Substitutions in an antibody Fv designed against a Thermoprotei DUF7343 domain-containing protein

The site on this DUF7343 domain-containing protein from Thermoprotei posed a mixed chemical problem. Its largely helical surface interspersed lysines and a loop arginine with aliphatic and aromatic side chains, so a binder had to cover nonpolar patches while accommodating positive charge beside them. All structures and binding outcomes described here were computed, and none was measured experimentally.

Target sequence: MQRLFLNFVAKGKGEIILEEAPLLDDKDKQILEVIRKFGGEVAQTIVVKYTGLPKSTISRKIRKLEKMGYIKVIRKGRINILKIVKEEE

Starting Fv: VH: EVQLVESGGGLVQPGGSLRLSCAASGFTFSISDMHWVRQAPGKGLEWVAGIVPRFDKTYYADSVKGRFTISADTSKNTAYLQMNSLRAEDTAVYYCARDDGRRLATIAYWGQGTLVTVSS VL: DIQMTQSPSSLSASVGDRVTITCRASQDVDYLLAWYQQKPGKAPKLLISWADNLASGVPSRFSGSGSGTDFTLTISSLQPEDFATYYCQQYYTLTETFGQGTKVEIK

Folding the sequences together gives this model.
């Protein structure tokens, strides 16, 4: 059974937006924070290093974050570069 | 230009304490990882401790946990290694080192080293 | 912690020889593997990062390869200035580790 969660987003004048959206969990937010700390663009394996999360977890989360539009994955040879393209709320 | 200058080495008795300093210049200290790496006479390199200012975290090799503390004073561009409960096996040249800080996140810059001798 | 094991511990070689040194990690370290050169009385010098990325100013006779757990440093034609001790280092985890070193000596 999957619950729908309401995201309360106060944009400017207290506007409430009801939306059916995938939630960012603590690990998703940790990944985005590491990318931001490196100036918004960093190699995926560096995110693995500084989060301490398993490589497979990072791979799964990166696919989710790209699908949600928060990051873009740029392949340069064998290296995946992660770039923030949307700020989280 | 990146420069790292270690100081504070010397002779100390077992059980004693010593504080090493690493004066740094030529980079933004708050975003670079700093490391201490030691080398016992005639032996290989051993990573000892690291500080990650970007995330306000410190990390230690098992051989020194609970005895050594790495710290930094960003206002002075200086890293420190506080060494307590020193043992003979801590005798080594201690290098201060810095990662590239850009995209590589690997040790690229080394100081000249400072000798610590732990002997009765 | 991730253990790094180098082979061989030492080797003797002549100028012009092709030298190969291996490094094995106890766990997957992806591409975050570096090689250093150290001469007696000197600080180590970075040769290679990212397993195969040659550092600035390092001669092209040095090359690196590998990923995951098995890595190789190759010197294609050994020069007199290459007689030194070589170390691998993983920096995949925040608790970084060095291999035990490989001494390259004159035959």
């Amino acid at each position: 059974m999957q619950r729908l969660f309401l995201n309360f987003v106060a944009k400017g004048k207290g506007e409430i937006i009801l939306e059916e959206a995938p939630l960012l969990d603590d690990k998703d937010k940790q990944i985005l924070e590491v990318i931001r700390k490196f100036g918004g663009e960093v190699a995926q394996t560096i995110v693995v290093k500084y989060t301490g999360l398993p490589k497979s977890t990072i791979s799964r989360k990166i696919r989710k974050l790209e699908k949600m539009g928060y990051i873009k994955v740029i392949r340069k040879g064998r290296i995946n570069i992660l770039k923030i393209v949307k700020e989280e709320e | 230009e990146v420069q790292l200058v270690e100081s504070g080495g010397g002779l100390v008795q077992p059980g004693g304490s010593l504080r090493l300093s690493c004066a740094a210049s030529g980079f933004t200290f708050s975003i670079s990882d700093m490391h201490w790496v030691r080398q016992a006479p005639g032996k290989g390199l051993e990573w000892v401790a690291g500080i990650v200012p970007r995330f306000d975290k410190t990390y230690y090799a098992d051989s020194v946990k609970g005895r050594f503390t790495i710290s930094a004073d960003t206002s002075k561009n200086t890293a420190y290694l506080q060494m307590n409960s020193l043992r003979a096996e801590d005798t080594a040249v201690y290098y201060c080192a810095r990662d590239d800080g850009r995209r590589l996140a690997t040790i690229a810059y080394w100081g000249q080293g400072t000798l610590v001798t732990v002997s009765s | 912690d991730i253990q790094m094991t180098q082979s061989p511990s030492s080797l003797s070689a002549s100028v012009g020889d092709r030298v190969t040194i291996t490094c094995r990690a106890s766990q997957d370290v992806d591409y975050l593997l570096a090689w250093y050169q150290q001469k007696p009385g000197k600080a180590p010098k970075l040769l290679i990062s990212w397993a195969d990325n040659l550092a600035s100013g390092v001669p092209s006779r040095f090359s690196g390869s590998g990923s995951g757990t098995d890595f190789t440093l190759t010197i294609s034609s050994l020069q007199p200035e290459d007689f030194a001790t070589y170390y691998c280092q993983q920096y995949y985890t925040l608790t970084e580790t060095f291999g035990q070193g490989t001494k390259v000596e004159i035959k």

Residues were numbered sequentially along each chain, without an antibody numbering scheme. In the starting model, the heavy chain met target Val34, Lys37, Phe38 and Tyr50, while the light chain covered target residues from Ala43 to Tyr50, along with Lys55, Arg78 and Ile79. Each variant was built on the best design so far, the incumbent, and compared with it.

(1) Light-chain Asp52Trp, in CDR-L2, ranked about level with the incumbent and was not adopted. The aspartate had formed a salt bridge with target Arg78, whereas the tryptophan lay against that residue. The backbone hydrogen bond from light-chain Trp50 to Arg78 also disappeared. The new packing may have roughly offset the lost polar interactions.

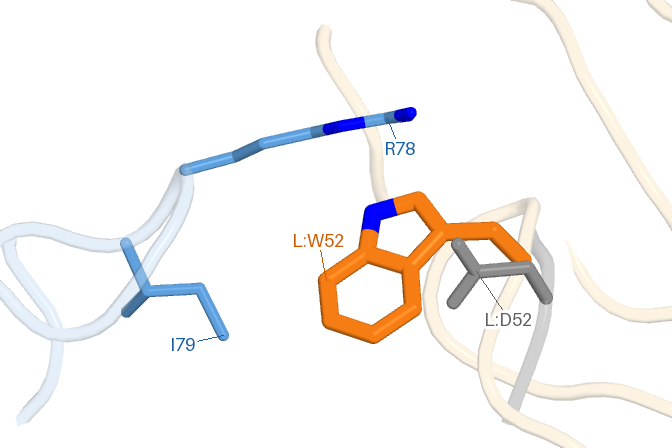
Light-chain Asp52Trp near target Arg78 and Ile79, with the old side chain in gray, the new one in orange and target residues in blue. In every panel, a dashed line is a polar contact in that particular model; only those that persist from model to model count as bonds in the text.

(2) Light-chain Asp30Leu, in CDR-L1, ranked far lower. The aspartate had hydrogen-bonded to target Thr45 and paired with the charge of target Lys55. The variant could not be placed reliably on the target, so its contacts were unknown. A leucine side chain can make neither interaction, which offered a likely explanation.

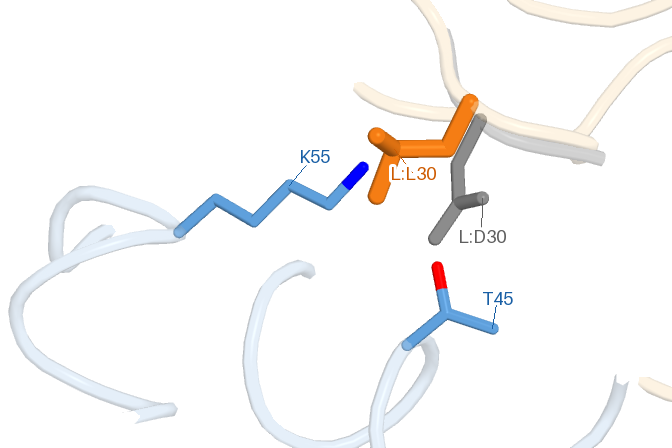
Light-chain Asp30Leu, superimposed on the earlier design's pose, with target Thr45 and Lys55.

(3) With light-chain Leu32Met, also in CDR-L1, the design ranked lower. Leucine had rested on target Thr45 and Ile46; methionine kept Thr45 but reached Lys49 in place of Ile46. Light-chain Asp30 also lost its hydrogen bond to Thr45. The longer, more flexible side chain seemed to fit this patch less well than the branched one.

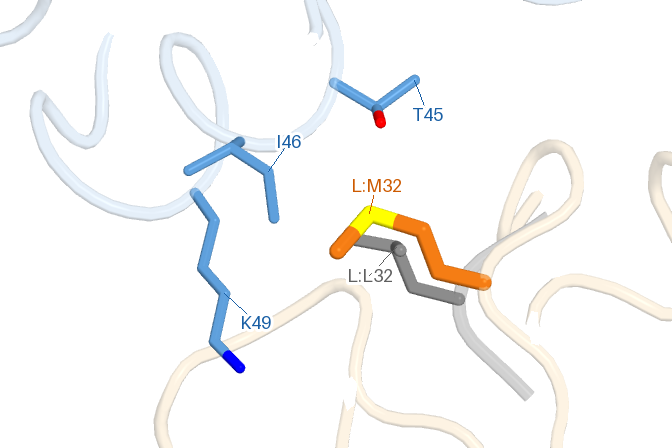
Light-chain Leu32Met with target Thr45, Ile46 and Lys49.

(4) The light-chain Tyr31Ala variant ranked lower. The CDR-L1 tyrosine had packed against target Arg78, which alanine only grazed. An aromatic ring offers a broad face to an arginine side chain, and a methyl group was probably too small to replace it.

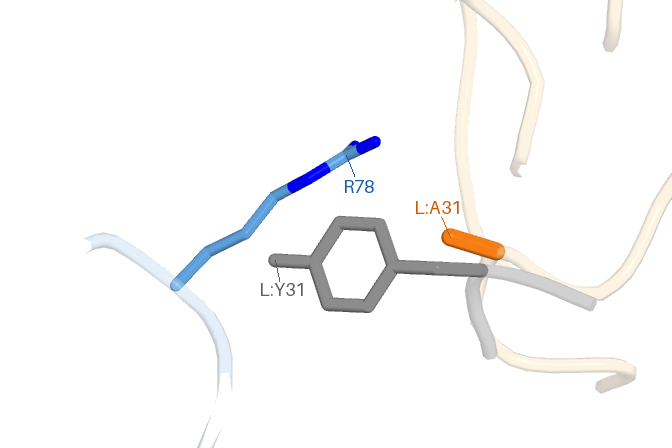
Light-chain Tyr31Ala beside target Arg78.

(5) Light-chain Tyr92Thr, in CDR-L3, ranked lower than the incumbent. Tyrosine had covered target Val48, whereas threonine made only a glancing contact with target Lys49. In addition, light-chain Asp30 lost its hydrogen bond to target Thr45, and light-chain Leu32 its contact with target Ile46. The ring may therefore have helped to seat CDR-L1 as well as burying the valine.

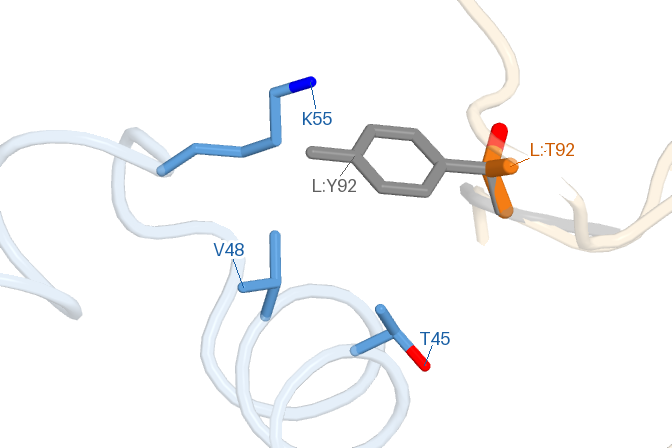
Light-chain Tyr92Thr with target Thr45, Val48 and Lys55.

(6) Light-chain Tyr91Val, in CDR-L3, ranked higher and became the incumbent. Both residues hydrogen-bonded to target Lys49 through the backbone, an interaction that did not need the ring. Packing was lost between light-chain Leu32 and target Ile46, and between light-chain Trp50 and target Thr45, so the contact changes did not explain the gain.

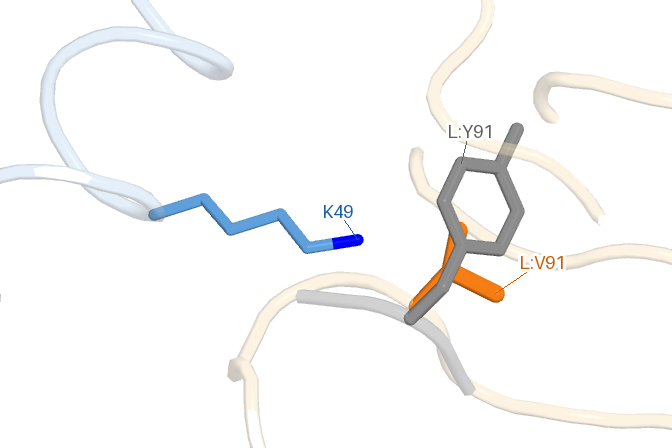
Light-chain Tyr91Val beside target Lys49.

(7) Introducing light-chain Trp50Tyr in CDR-L2 gave a variant that ranked far lower. Tryptophan had spanned target Ala43, Ile46 and Ile79. Tyrosine retained Ile79 and the backbone hydrogen bond to target Arg78, but gave up the helical residues. Hydrogen bonds from the heavy-chain Ala105 backbone to target Lys49 and from light-chain Asp30 to target Thr45 were lost too. Bridging this nonpolar patch apparently took the larger indole ring.

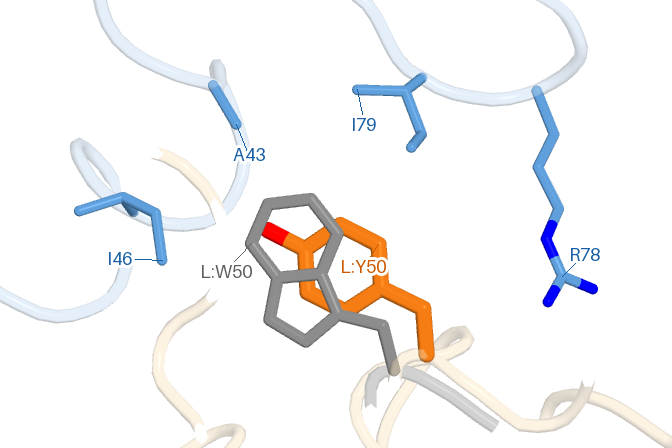
Light-chain Trp50Tyr with target Ala43, Ile46, Arg78 and Ile79.

(8) Heavy-chain Phe55Val, in CDR-H2, ranked far lower. Phenylalanine had nestled among target Val34, Lys37, Phe38 and Tyr50, of which valine reached only Tyr50. Since both side chains are nonpolar, the result suggested that size and shape mattered here beyond hydrophobicity.

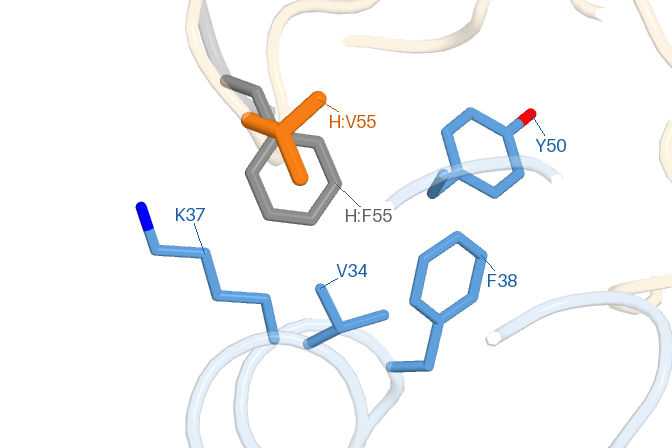
Heavy-chain Phe55Val with target Val34, Lys37, Phe38 and Tyr50.

(9) Light-chain Thr93Trp, in CDR-L3, left the ranking essentially unchanged and was not kept. Threonine and tryptophan alike only brushed target Lys49. Elsewhere, heavy-chain Leu104 gained packing against target Phe38, while heavy-chain Ala105 lost its backbone hydrogen bond to Lys49. The position appeared to tolerate bulk without putting it to use.

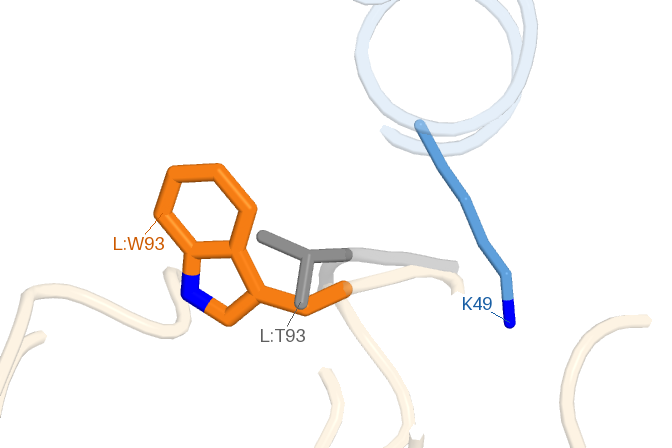
Light-chain Thr93Trp beside target Lys49.

(10) The light-chain Tyr31Gly variant ranked far lower. In this incumbent, the tyrosine lay against target Thr45 and Ile79 as well as Arg78. With glycine, no dependable binding pose emerged. Loss of the ring was the likely common cause with the alanine variant, and glycine may also have loosened the loop, although the two were tested on different incumbents.

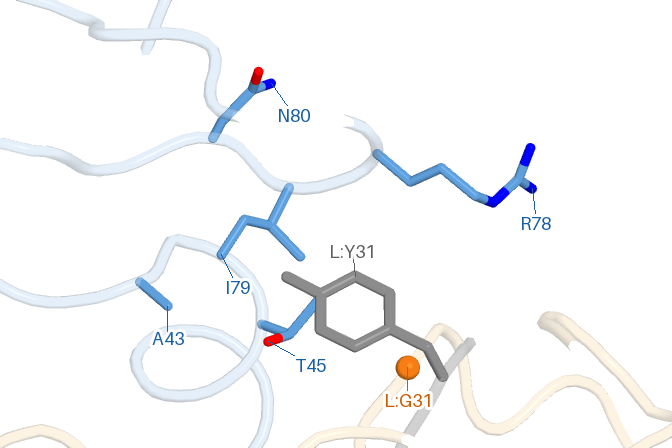
Light-chain Tyr31Gly with target Ala43, Thr45, Arg78, Ile79 and Asn80.

(11) With heavy-chain Thr106Val, in CDR-H3, the design ranked higher, and the substitution was carried forward. Neither residue touched the target consistently. Nearby heavy-chain Leu104, however, gained packing against target Phe38 and Ile46, while heavy-chain Ala105 lost its backbone hydrogen bond to target Lys49. Exchanging a hydroxyl for a methyl group may have acted indirectly, settling the loop against the nonpolar surface.

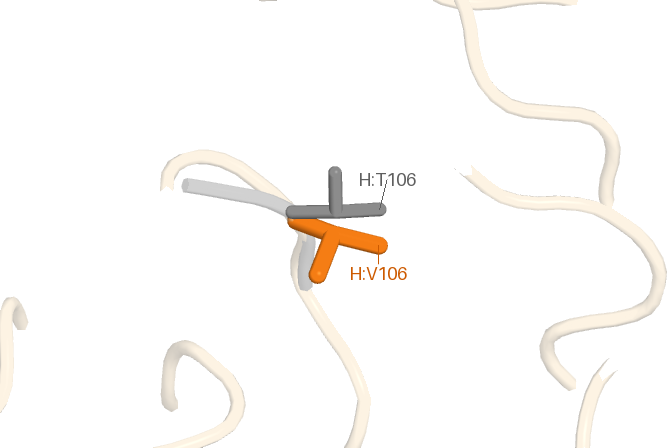
Heavy-chain Thr106Val, with no target residue near enough to be drawn.

(12) Heavy-chain Asp33Glu, in CDR-H1, ranked far lower. Glutamate preserved the hydrogen bond to target Tyr50 and added a salt bridge to target Lys49, and heavy-chain Arg54 gained a backbone hydrogen bond to target Lys37. These contacts did not account for the drop. The extra methylene might have introduced strain or buried the charge unfavorably.

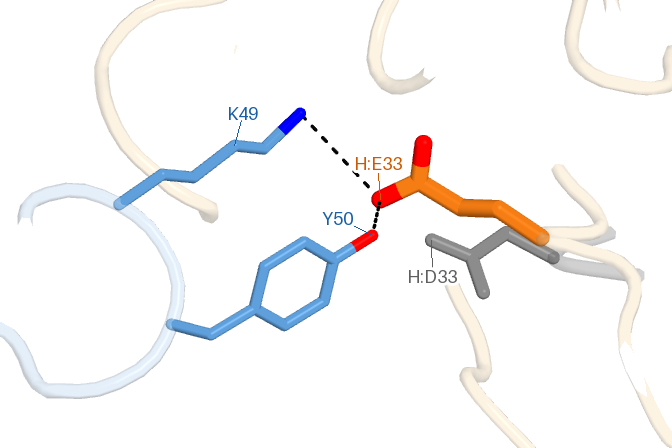
Heavy-chain Asp33Glu with target Lys49 and Tyr50.

(13) At the same position, heavy-chain Asp33Asn ranked lower. The hydrogen bond to target Tyr50 persisted, but heavy-chain Arg54 no longer packed against target Lys37, nor heavy-chain Leu104 against target Phe38 and Ile46. Taken with the glutamate result, this suggested that both the short reach and the charge of aspartate mattered, and that the hydrogen bond alone was insufficient.

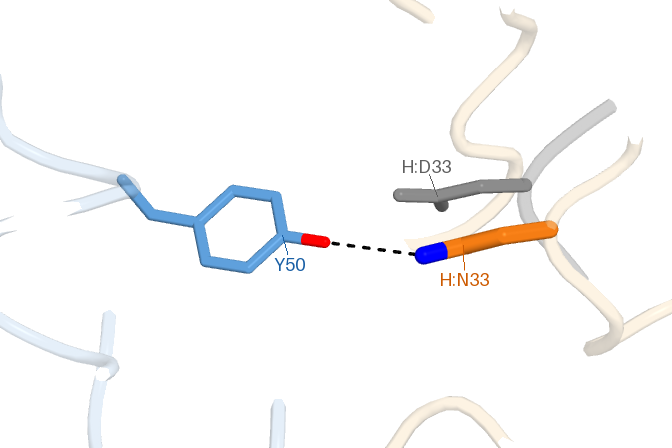
Heavy-chain Asp33Asn beside target Tyr50.

(14) The heavy-chain Asp99Met variant ranked far lower. This CDR-H3 aspartate had made only marginal contact with target Tyr50, and methionine made no lasting contact with the target. Heavy-chain Arg54 lost its hydrogen bond to the backbone of target Lys37, and heavy-chain Leu104 came away from target Phe38 and Ile46. The aspartate probably helped to organize the binding loops.

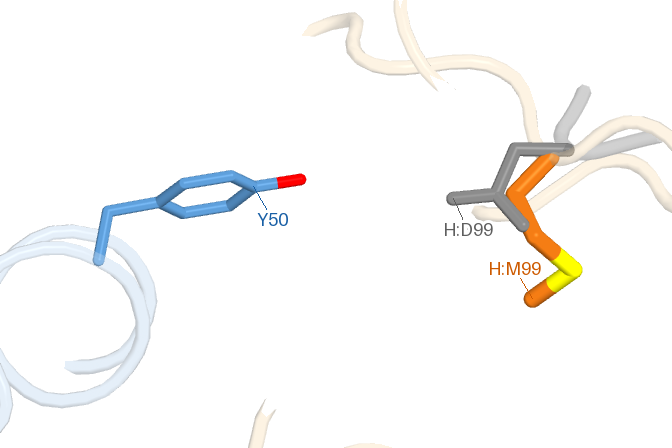
Heavy-chain Asp99Met near target Tyr50.

(15) Heavy-chain Leu104Pro, in CDR-H3, ranked higher and replaced the incumbent. Proline covered target Phe38 and Ile46 as leucine had, and heavy-chain Asp33 gained packing against target Tyr50. Because proline restricts the backbone, it may have steadied a loop whose contacts had come and gone in earlier variants.

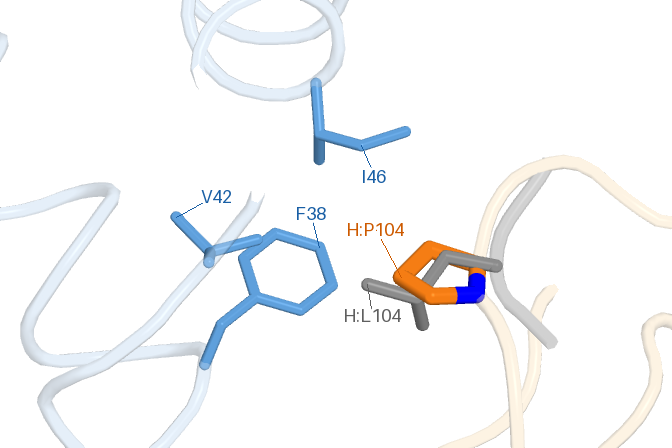
Heavy-chain Leu104Pro with target Phe38, Val42 and Ile46.

The best design overall combined light-chain Tyr91Val with heavy-chain Leu104Pro/Thr106Val. It ranked far higher than the starting Fv, and its interface was predicted with confidence.

Final Fv: VH: EVQLVESGGGLVQPGGSLRLSCAASGFTFSISDMHWVRQAPGKGLEWVAGIVPRFDKTYYADSVKGRFTISADTSKNTAYLQMNSLRAEDTAVYYCARDDGRRPAVIAYWGQGTLVTVSS VL: DIQMTQSPSSLSASVGDRVTITCRASQDVDYLLAWYQQKPGKAPKLLISWADNLASGVPSRFSGSGSGTDFTLTISSLQPEDFATYYCQQVYTLTETFGQGTKVEIK

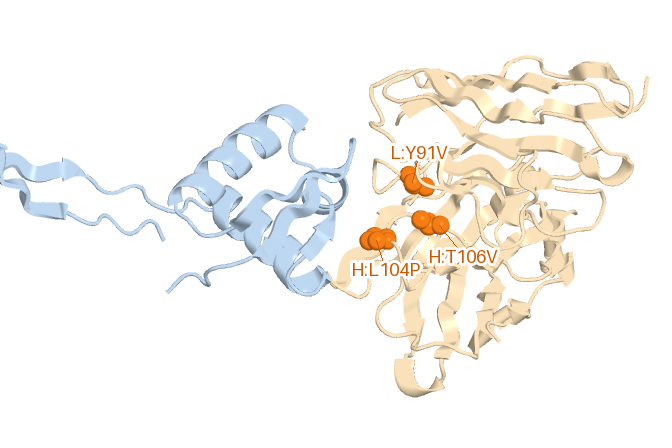
The whole final complex, with the target in pale blue, the binder in pale orange and the side chains that differ from the start as orange spheres.

The predictions favored a binder that laid large aromatic side chains over the target's nonpolar surfaces. Heavy-chain Phe55 served the patch formed by target Val34, Lys37, Phe38 and Tyr50, and light-chain Trp50 bridged target Ala43, Ile46 and Ile79. Light-chain Tyr31 covered target Arg78 and its surroundings, and light-chain Tyr92 covered target Val48. Compact nonpolar residues completed the fit, with light-chain Leu32 on target Thr45 and Ile46, and heavy-chain Pro104 on target Phe38 and Ile46. Valine was preferred at light-chain position 91 and heavy-chain position 106, probably for indirect reasons.

Acidic residues complemented this packing. In the final model, light-chain Asp28, Asp52 and Glu96 paired with target Lys55, Arg78 and Lys49, respectively, although only Asp52 was varied, and it tolerated tryptophan. The predictions favored keeping light-chain Asp30 by target Thr45, heavy-chain Asp33 by target Tyr50, and heavy-chain Asp99 in CDR-H3. They argued against shrinking the aromatic anchors, removing the charge from these three aspartates, or lengthening heavy-chain Asp33, even when doing so added a salt bridge.